Client: Which surface of the target, a barstar (barnase inhibitor) domain-containing protein from Sphingomonadales, does this 87-residue minibinder cover?

Target sequence: MHTLKLDGSCWSSKEDFYDALAATLGSFSGHGRNADAFLETMVYYLHLNTIQPPYVVVVEDAPKALLPFLHDFASWVAEARQDRIDDPDWGEDIEVAVRVE

Starting binder: SLPERLSPETREALKELRREIKRQPPSPGNPRVISERRARSAEELKAVVRRAMREELAKGRNVVVEVPMLEDGKDISVVIAVLPAPQ

This is the structural model for those sequences.
């Protein structure tokens, strides 16, 4: 289990989070900066990130303005993880999570 | 502000593509990233990705397809439709 800590104290936008996430996961150059792109690479196409499950991304000290989005993103990861478990073709749990502190 | 999630139609298209990708035979090597032209609909997205997958797999390469999407008349983040090497 890898714990991947992100310091959100200097972020001013959602793009700052996506940049930090791409950097910590070792995502490929040009990776889309949007939720659905990360759901694809975190839950399905795992080899496109350097960091492999199991891991948890822990976001620390994010600005209050980003907290609703960050909680939504965490829930979308959990939802995609469950969707993979329920999928007849993919069918395995991949231990990935995002936690907002 | 920009939408956070792709439309339900586009997300369903991604699900169909994931099933097709899972059904491909295993191929060695790291995938290559290909940037494609902008897609204006879920159907166009599927067509672009399927064509790229067919062409690159015929060359013995795994591929990642990057497709920008325009959704509901708004600017939208570039969508990565990903075609990984099977395990």
């Amino acid at each position: 289990m890898h714990t991947l800590k992100l310091d959100g104290s200097c972020w001013s936008s959602k793009e700052d989070f996506y940049d930090a996430l791409a950097a910590t996961l070792g995502s490929f150059s040009g990776h889309g900066r949007n939720a659905d792109a990360f759901l694809e690479t975190m839950v399905y196409y795992l080899h496109l990130n350097t960091i492999q499950p199991p891991y948890v991304v822990v976001v620390e000290d994010a600005p209050k303005a980003l907290l609703p989005f960050l909680h939504d993103f965490a829930s979308w990861v959990a939802e995609a993880r469950q969707d993979r478990i329920d999928d007849p073709d993919w069918g395995e749990d991949i231990e990935v999570a995002v936690r907002v502190e | 502000s920009l939408p956070e999630r792709l439309s339900p139609e586009t997300r369903e298209a991604l699900k169909e593509l994931r099933r097709e990708i899972k059904r491909q035979p295993p191929s060695p090597g790291n995938p290559r990233v290909i940037s494609e032209r902008r897609a204006r609909s879920a159907e166009e997205l599927k067509a672009v990705v399927r064509r790229a997958m067919r062409e690159e797999l015929a060359k013995g390469r795994n591929v990642v397809v990057e497709v920008p999407m325009l959704e509901d008349g708004k600017d939208i983040s570039v969508v990565i439709a990903v075609l990984p090497a099977p395990q």

Consultant: It covers a largely helical face and the adjoining loops. The target offers a hydrophobic patch around F28, Y45 and L48, the acids D36 and E40, a site formed by K14, F69 and W76, and a loop carrying D89 and W90. Every structure and binding effect here is a computed judgment of a modelled interface, not a measurement.

Client: What does L17→N + V64→T do, in the binder's first helix and second strand?

Consultant: It scores far below the starting design. Binder V64 rests against target F28 and L48, whereas threonine keeps only L48. Binder N17 gains a hydrogen bond to target Y45, and the pose shifts. Added polarity may suit this patch poorly, though either mutation could be responsible.

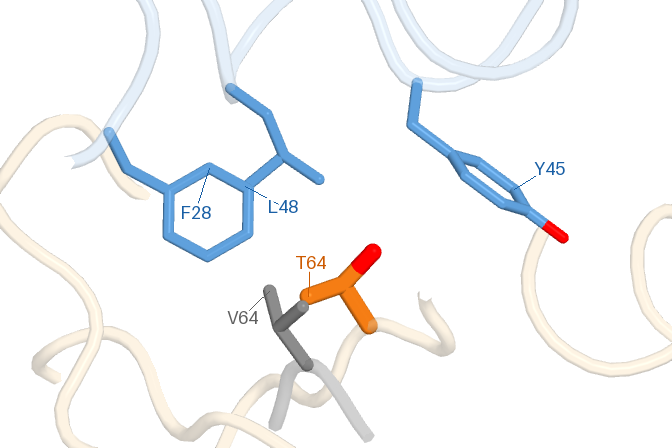
V64→T beside target F28, Y45 and L48, with the old side chain gray, the new one orange and target residues blue. Each close-up shows one of several predicted models, with close polar atoms joined by dashes; the text counts only contacts that most of the models share.

Client: And R18→Y + P84→I, in the first helix and third strand?

Consultant: The calculation strongly disfavors it. Binder R18 forms a salt bridge with target E40 and lies against Y44, Y45 and W90. Tyrosine hydrogen-bonds to E40 and still meets Y45, but gives up the charge pairing, Y44 and W90. Binder P84 only grazes the target, so position 18 is the likelier cause.

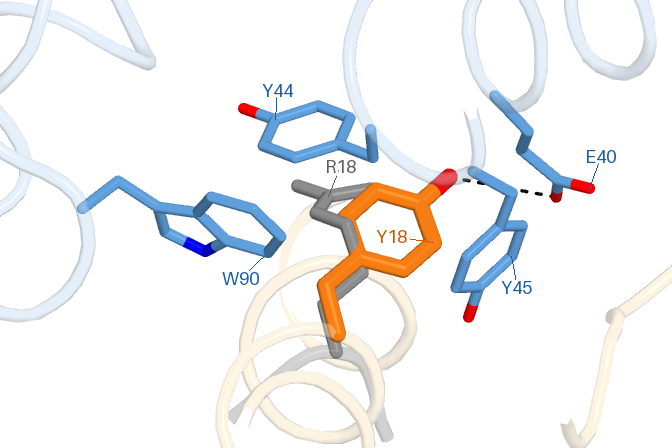
R18→Y with target E40, Y44, Y45 and W90.

Client: How about V64→F + S77→D, in the second and third strands?

Consultant: This variant scores about level with the start. In a shifted pose, the larger side chain leaves target F28 and spans Y45, H47 and L48. Binder D77 finds no lasting partner. Both mutations could be neutral, or their effects could cancel.

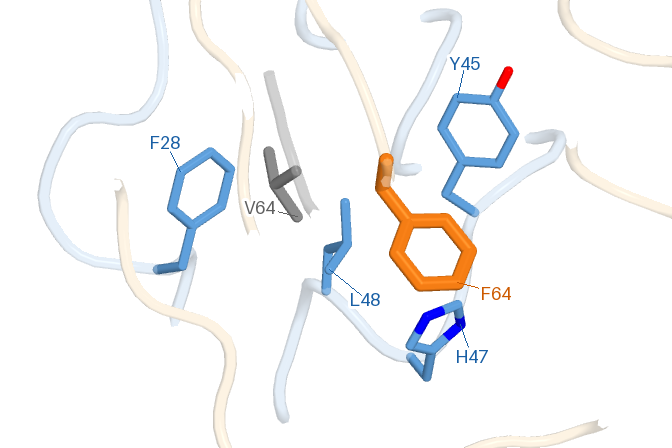
V64→F with target F28, Y45, H47 and L48.

Client: What happens with R11→P + V82→I, in the first helix and third strand?

Consultant: It falls far below the start. Binder position 11 loses target D36, and position 82 loses Y45 and L48. Proline can distort a helix and isoleucine needs more room than valine, so either might explain the altered pose.

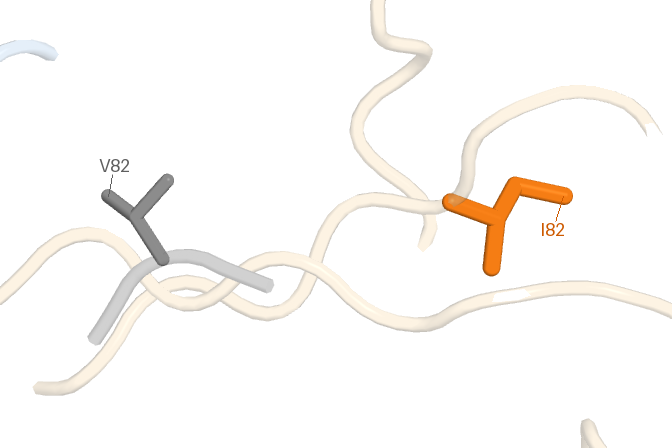
V82→I, with the old binder laid onto the new pose and no target residue near enough to draw.

Client: What about L6→P alone, in the N-terminal loop?

Consultant: It is disfavored relative to the start. The backbone of binder L6 hydrogen-bonds to target D36. Proline still touches D36 but has no amide hydrogen to donate, and losing that bond plausibly explains the drop.

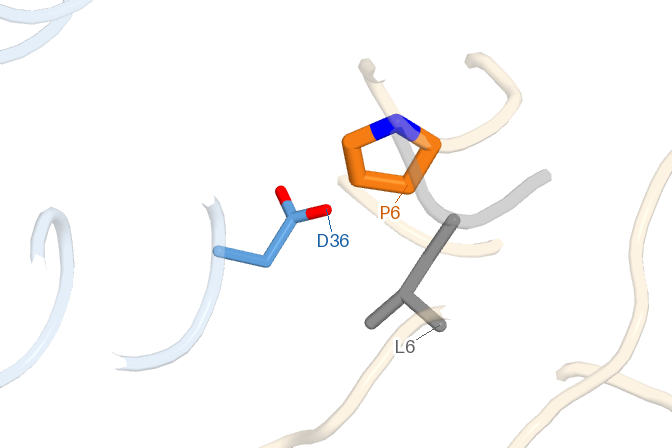
L6→P with target D36.

Client: How does R18→T + P84→T fare?

Consultant: It scores below the start. Binder T18 keeps target Y44, Y45 and W90 as neighbors and hydrogen-bonds to E40 and Y45, but cannot form a salt bridge. That suggests the charge matters, although the pose moves and binder position 84 also loses its light touch on target H47.

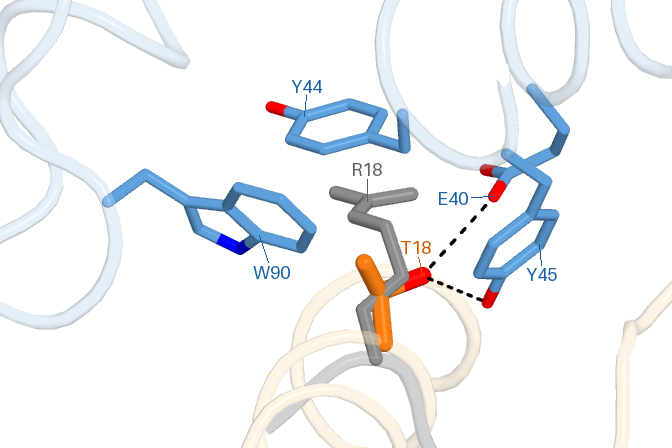
R18→T with target E40, Y44, Y45 and W90.

Client: And K15→R, in the first helix?

Consultant: The calculation has no real preference between this and the start. Binder K15 only brushes target D87, and arginine stays largely clear of the target, so the position looks peripheral.

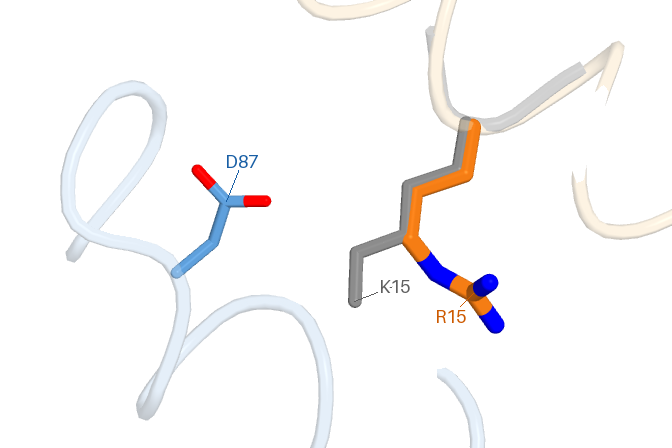
K15→R with target D87.

Client: What of R19→E + A85→S, in the first helix and the C-terminal tail?

Consultant: It scores about the same as the start. Binder R19's salt bridge to target D89 gives way to a glutamate near the like charges of D87 and D89, while binder S85 skims target W90. The expected penalty does not appear, and the contacts do not clearly say why.

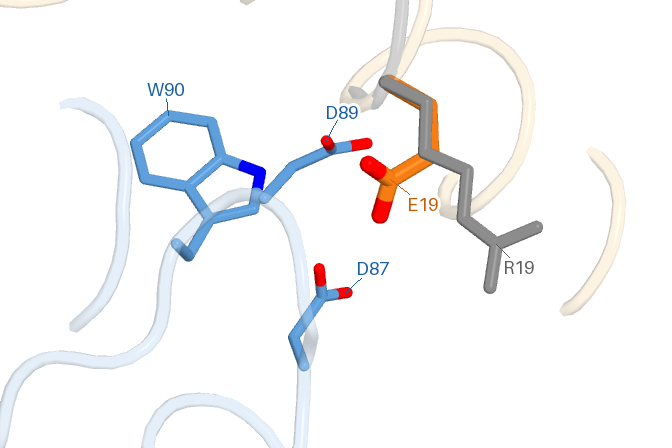
R19→E with target D87, D89 and W90.

Client: What does E66→L + L83→Q do, in the second and third strands?

Consultant: It scores above the start and becomes the current lead, so both mutations carry forward. Binder E66 hardly reaches target G30, whereas leucine settles against F28. Binder position 83 has no stable contact before or after. A nonpolar side chain beside an aromatic ring is the likelier source of the gain, but neither mutation is tested alone.

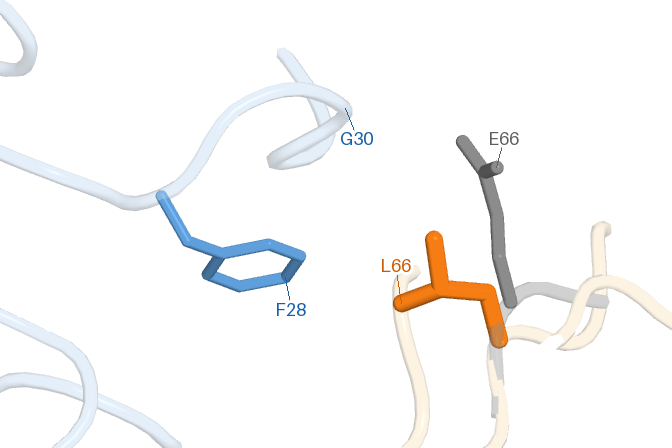
E66→L with target F28 and G30.

Client: On that background, how does R18→K do?

Consultant: It roughly ties with the current lead, which stays. Lysine reproduces arginine's salt bridge to target E40, its contacts with Y44, Y45 and W90, and the backbone hydrogen bond to W90. A positive charge on a long aliphatic stem appears sufficient.

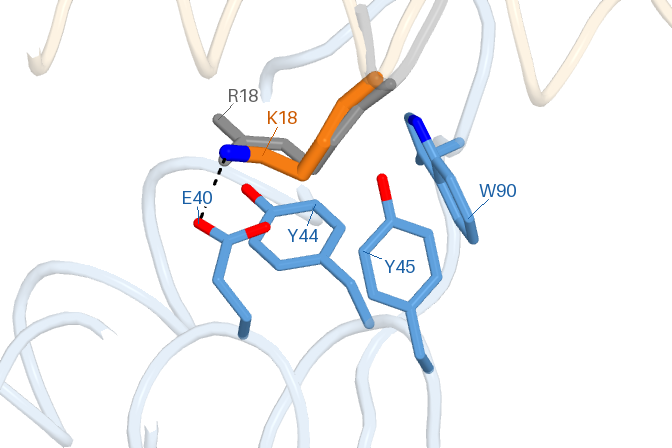
R18→K with target E40, Y44, Y45 and W90.

Client: And R5→S + S77→N, in the N-terminal loop and third strand?

Consultant: That pair is strongly disfavored against the current lead. Binder R5 pairs with target D36 and leans on W76; serine does neither, and binder E4 loses W76 too. Binder position 77 is marginal either way, which points toward the lost arginine.

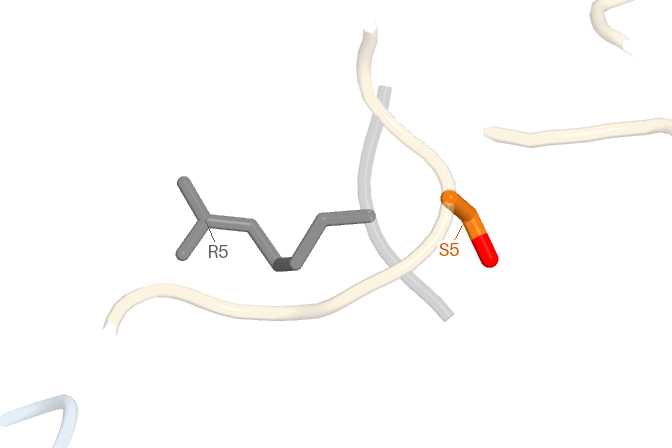
R5→S, with the old binder laid onto the new pose and no target residue near enough to draw.

Client: What about R19→L + P84→G?

Consultant: It scores on a par with the current lead. Binder L19 stays against target D89 without the salt bridge, and glycine gives up proline's contact with target H47 as the pose shifts. Again, the charge pair at position 19 seems dispensable.

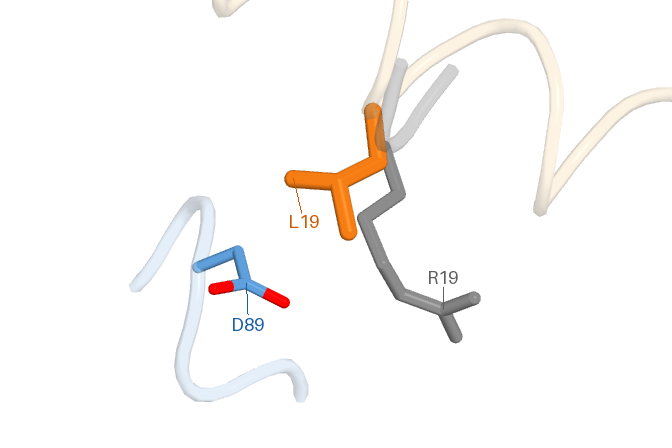
R19→L with target D89.

Client: How does E4→R + R11→H come out, in the N-terminal loop and first helix?

Consultant: Far below the current lead. Binder E4 forms a salt bridge with target K14 and touches W76. Arginine loses both, plausibly repelled by the lysine, and in the new pose binder L66 leaves target F28. Binder position 11 only grazes target D36 in either form, so the charge reversal is the stronger suspect.

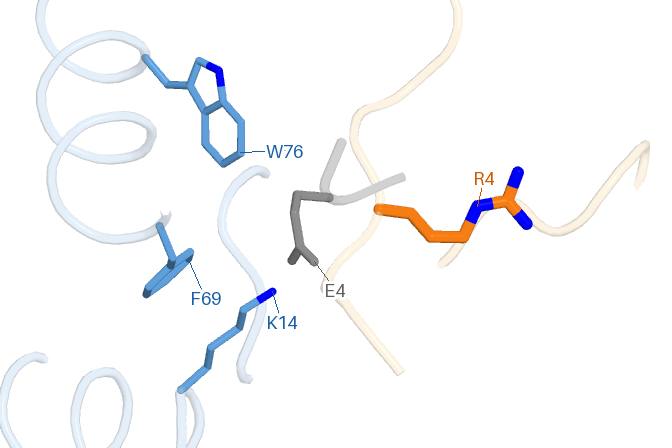
E4→R with target K14, F69 and W76.

Client: And R11→N + R18→F, both in the first helix?

Consultant: The calculation heavily disfavors this variant. The binder cannot be placed reliably, so its new contacts are unknown. Phenylalanine could not keep the salt bridge to target E40, which fits the other results at position 18, but R11→N may contribute.

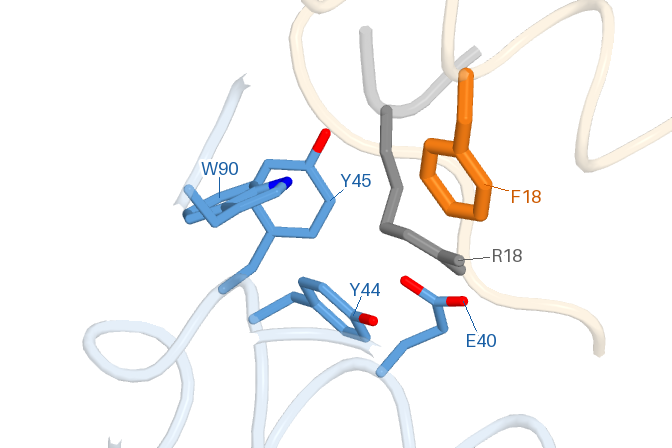
R18→F with target E40, Y44, Y45 and W90.

Client: How about R5→K + K22→N, in the loops on either side of the first helix?

Consultant: This variant lands far below the current lead. Binder K5 still touches target W76 but, despite its positive charge, loses the salt bridge to D36. Binder N22 stays against target W90 and trades packing against D89 for a hydrogen bond to its backbone, while binder R18 loses its backbone bond to W90. Position 5 may need arginine's reach and broad guanidinium group, though K22→N could share the blame.

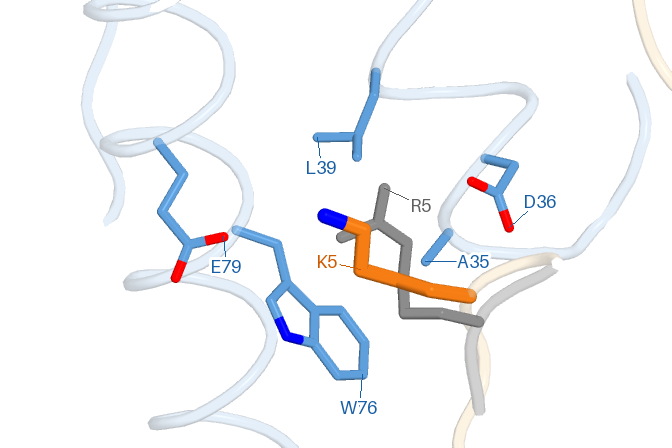
R5→K with target A35, D36, L39, W76 and E79.

Client: What happens with E4→L + L14→P, in the N-terminal loop and first helix?

Consultant: It scores far below the current lead, with no trustworthy pose. Leucine cannot pair with target K14 as glutamate does. Binder L14 scarcely meets target E40, but a proline there could break the helix. The two explanations cannot be separated.

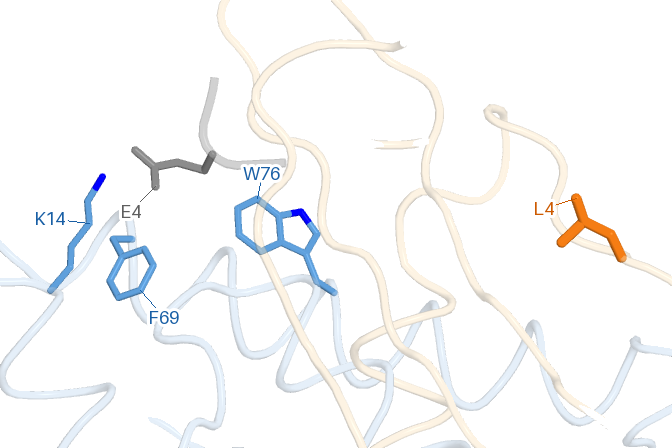
E4→L with target K14, F69 and W76, the variant laid onto the earlier design's pose.

Client: What does V64→F + P68→G do, both in the second strand?

Consultant: The calculation favors it, and it becomes the current lead. Binder F64 again exchanges target F28 for Y45 and H47 while keeping L48, and binder G68 just reaches target N34, where proline had no lasting partner. As the binder repositions, its R23 hydrogen-bonds to the backbone of target W90. V64→F brings no gain alongside S77→D, so the benefit here may come from the glycine, the absence of that aspartate, or having binder L66 available to cover target F28.

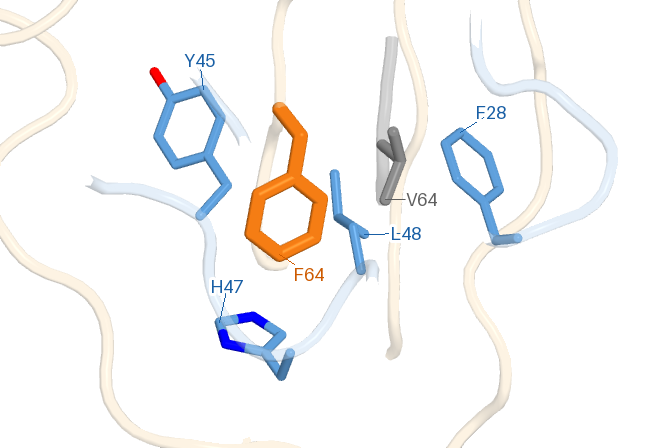
V64→F with target F28, Y45, H47 and L48.

Client: And L6→V alone, in the N-terminal loop?

Consultant: It scores above the current lead and takes its place. Valine keeps leucine's contact with target D36 and, unlike proline, the backbone hydrogen bond. Elsewhere, binder R5 now meets target L39, binder V33 meets target F28, and binder L66 meets target A37. The smaller side chain may let the binder seat more closely, but its own contacts do not explain the gain.

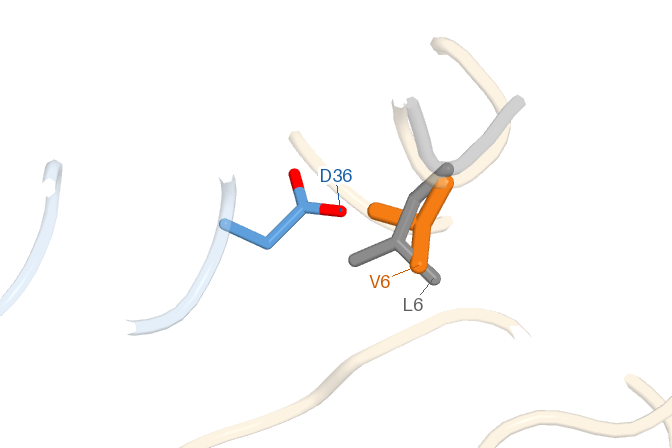
L6→V with target D36.

Client: Which design comes out best overall?

Consultant: That last variant, carrying L6→V + V64→F + E66→L + P68→G + L83→Q. It scores far above the start, and its interface is predicted with confidence.

Final binder: SLPERVSPETREALKELRREIKRQPPSPGNPRVISERRARSAEELKAVVRRAMREELAKGRNVFVLVGMLEDGKDISVVIAVQPAPQ

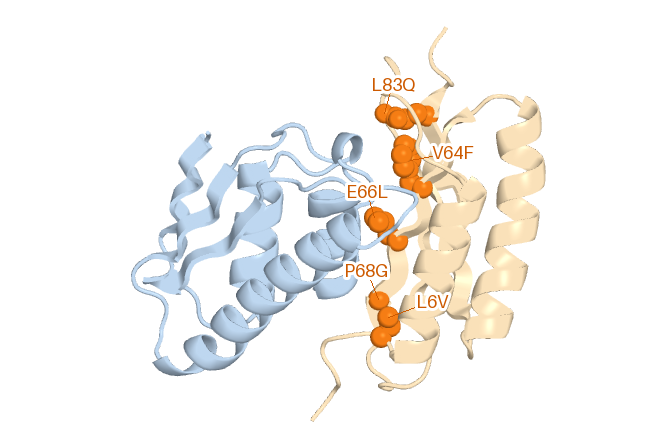
The whole final complex, with the target pale blue, the binder pale orange and the side chains that differ from the start as orange spheres.

Client: So what does this target want from a binder?

Consultant: In the binder's N-terminal loop, the predictions favor glutamate at position 4 against target K14, arginine at 5 between target D36 and W76, and a backbone at 6 that can hydrogen-bond to D36, with valine preferred over leucine. At binder position 18 they favor arginine or lysine, pairing with target E40 beside Y44 and Y45. The best design covers the target's F28, Y45 and L48 patch with nonpolar side chains, phenylalanine at binder position 64 and leucine at 66. Binder positions 15 and 19 appear tolerant of the changes tried.

The predictions disfavor variants that break the salt bridges from binder positions 4, 5 or 18, put proline at 6 or in the first helix, or add polarity at 17 and 64 together. Most of that evidence comes from paired mutations, so the individual roles remain inferences.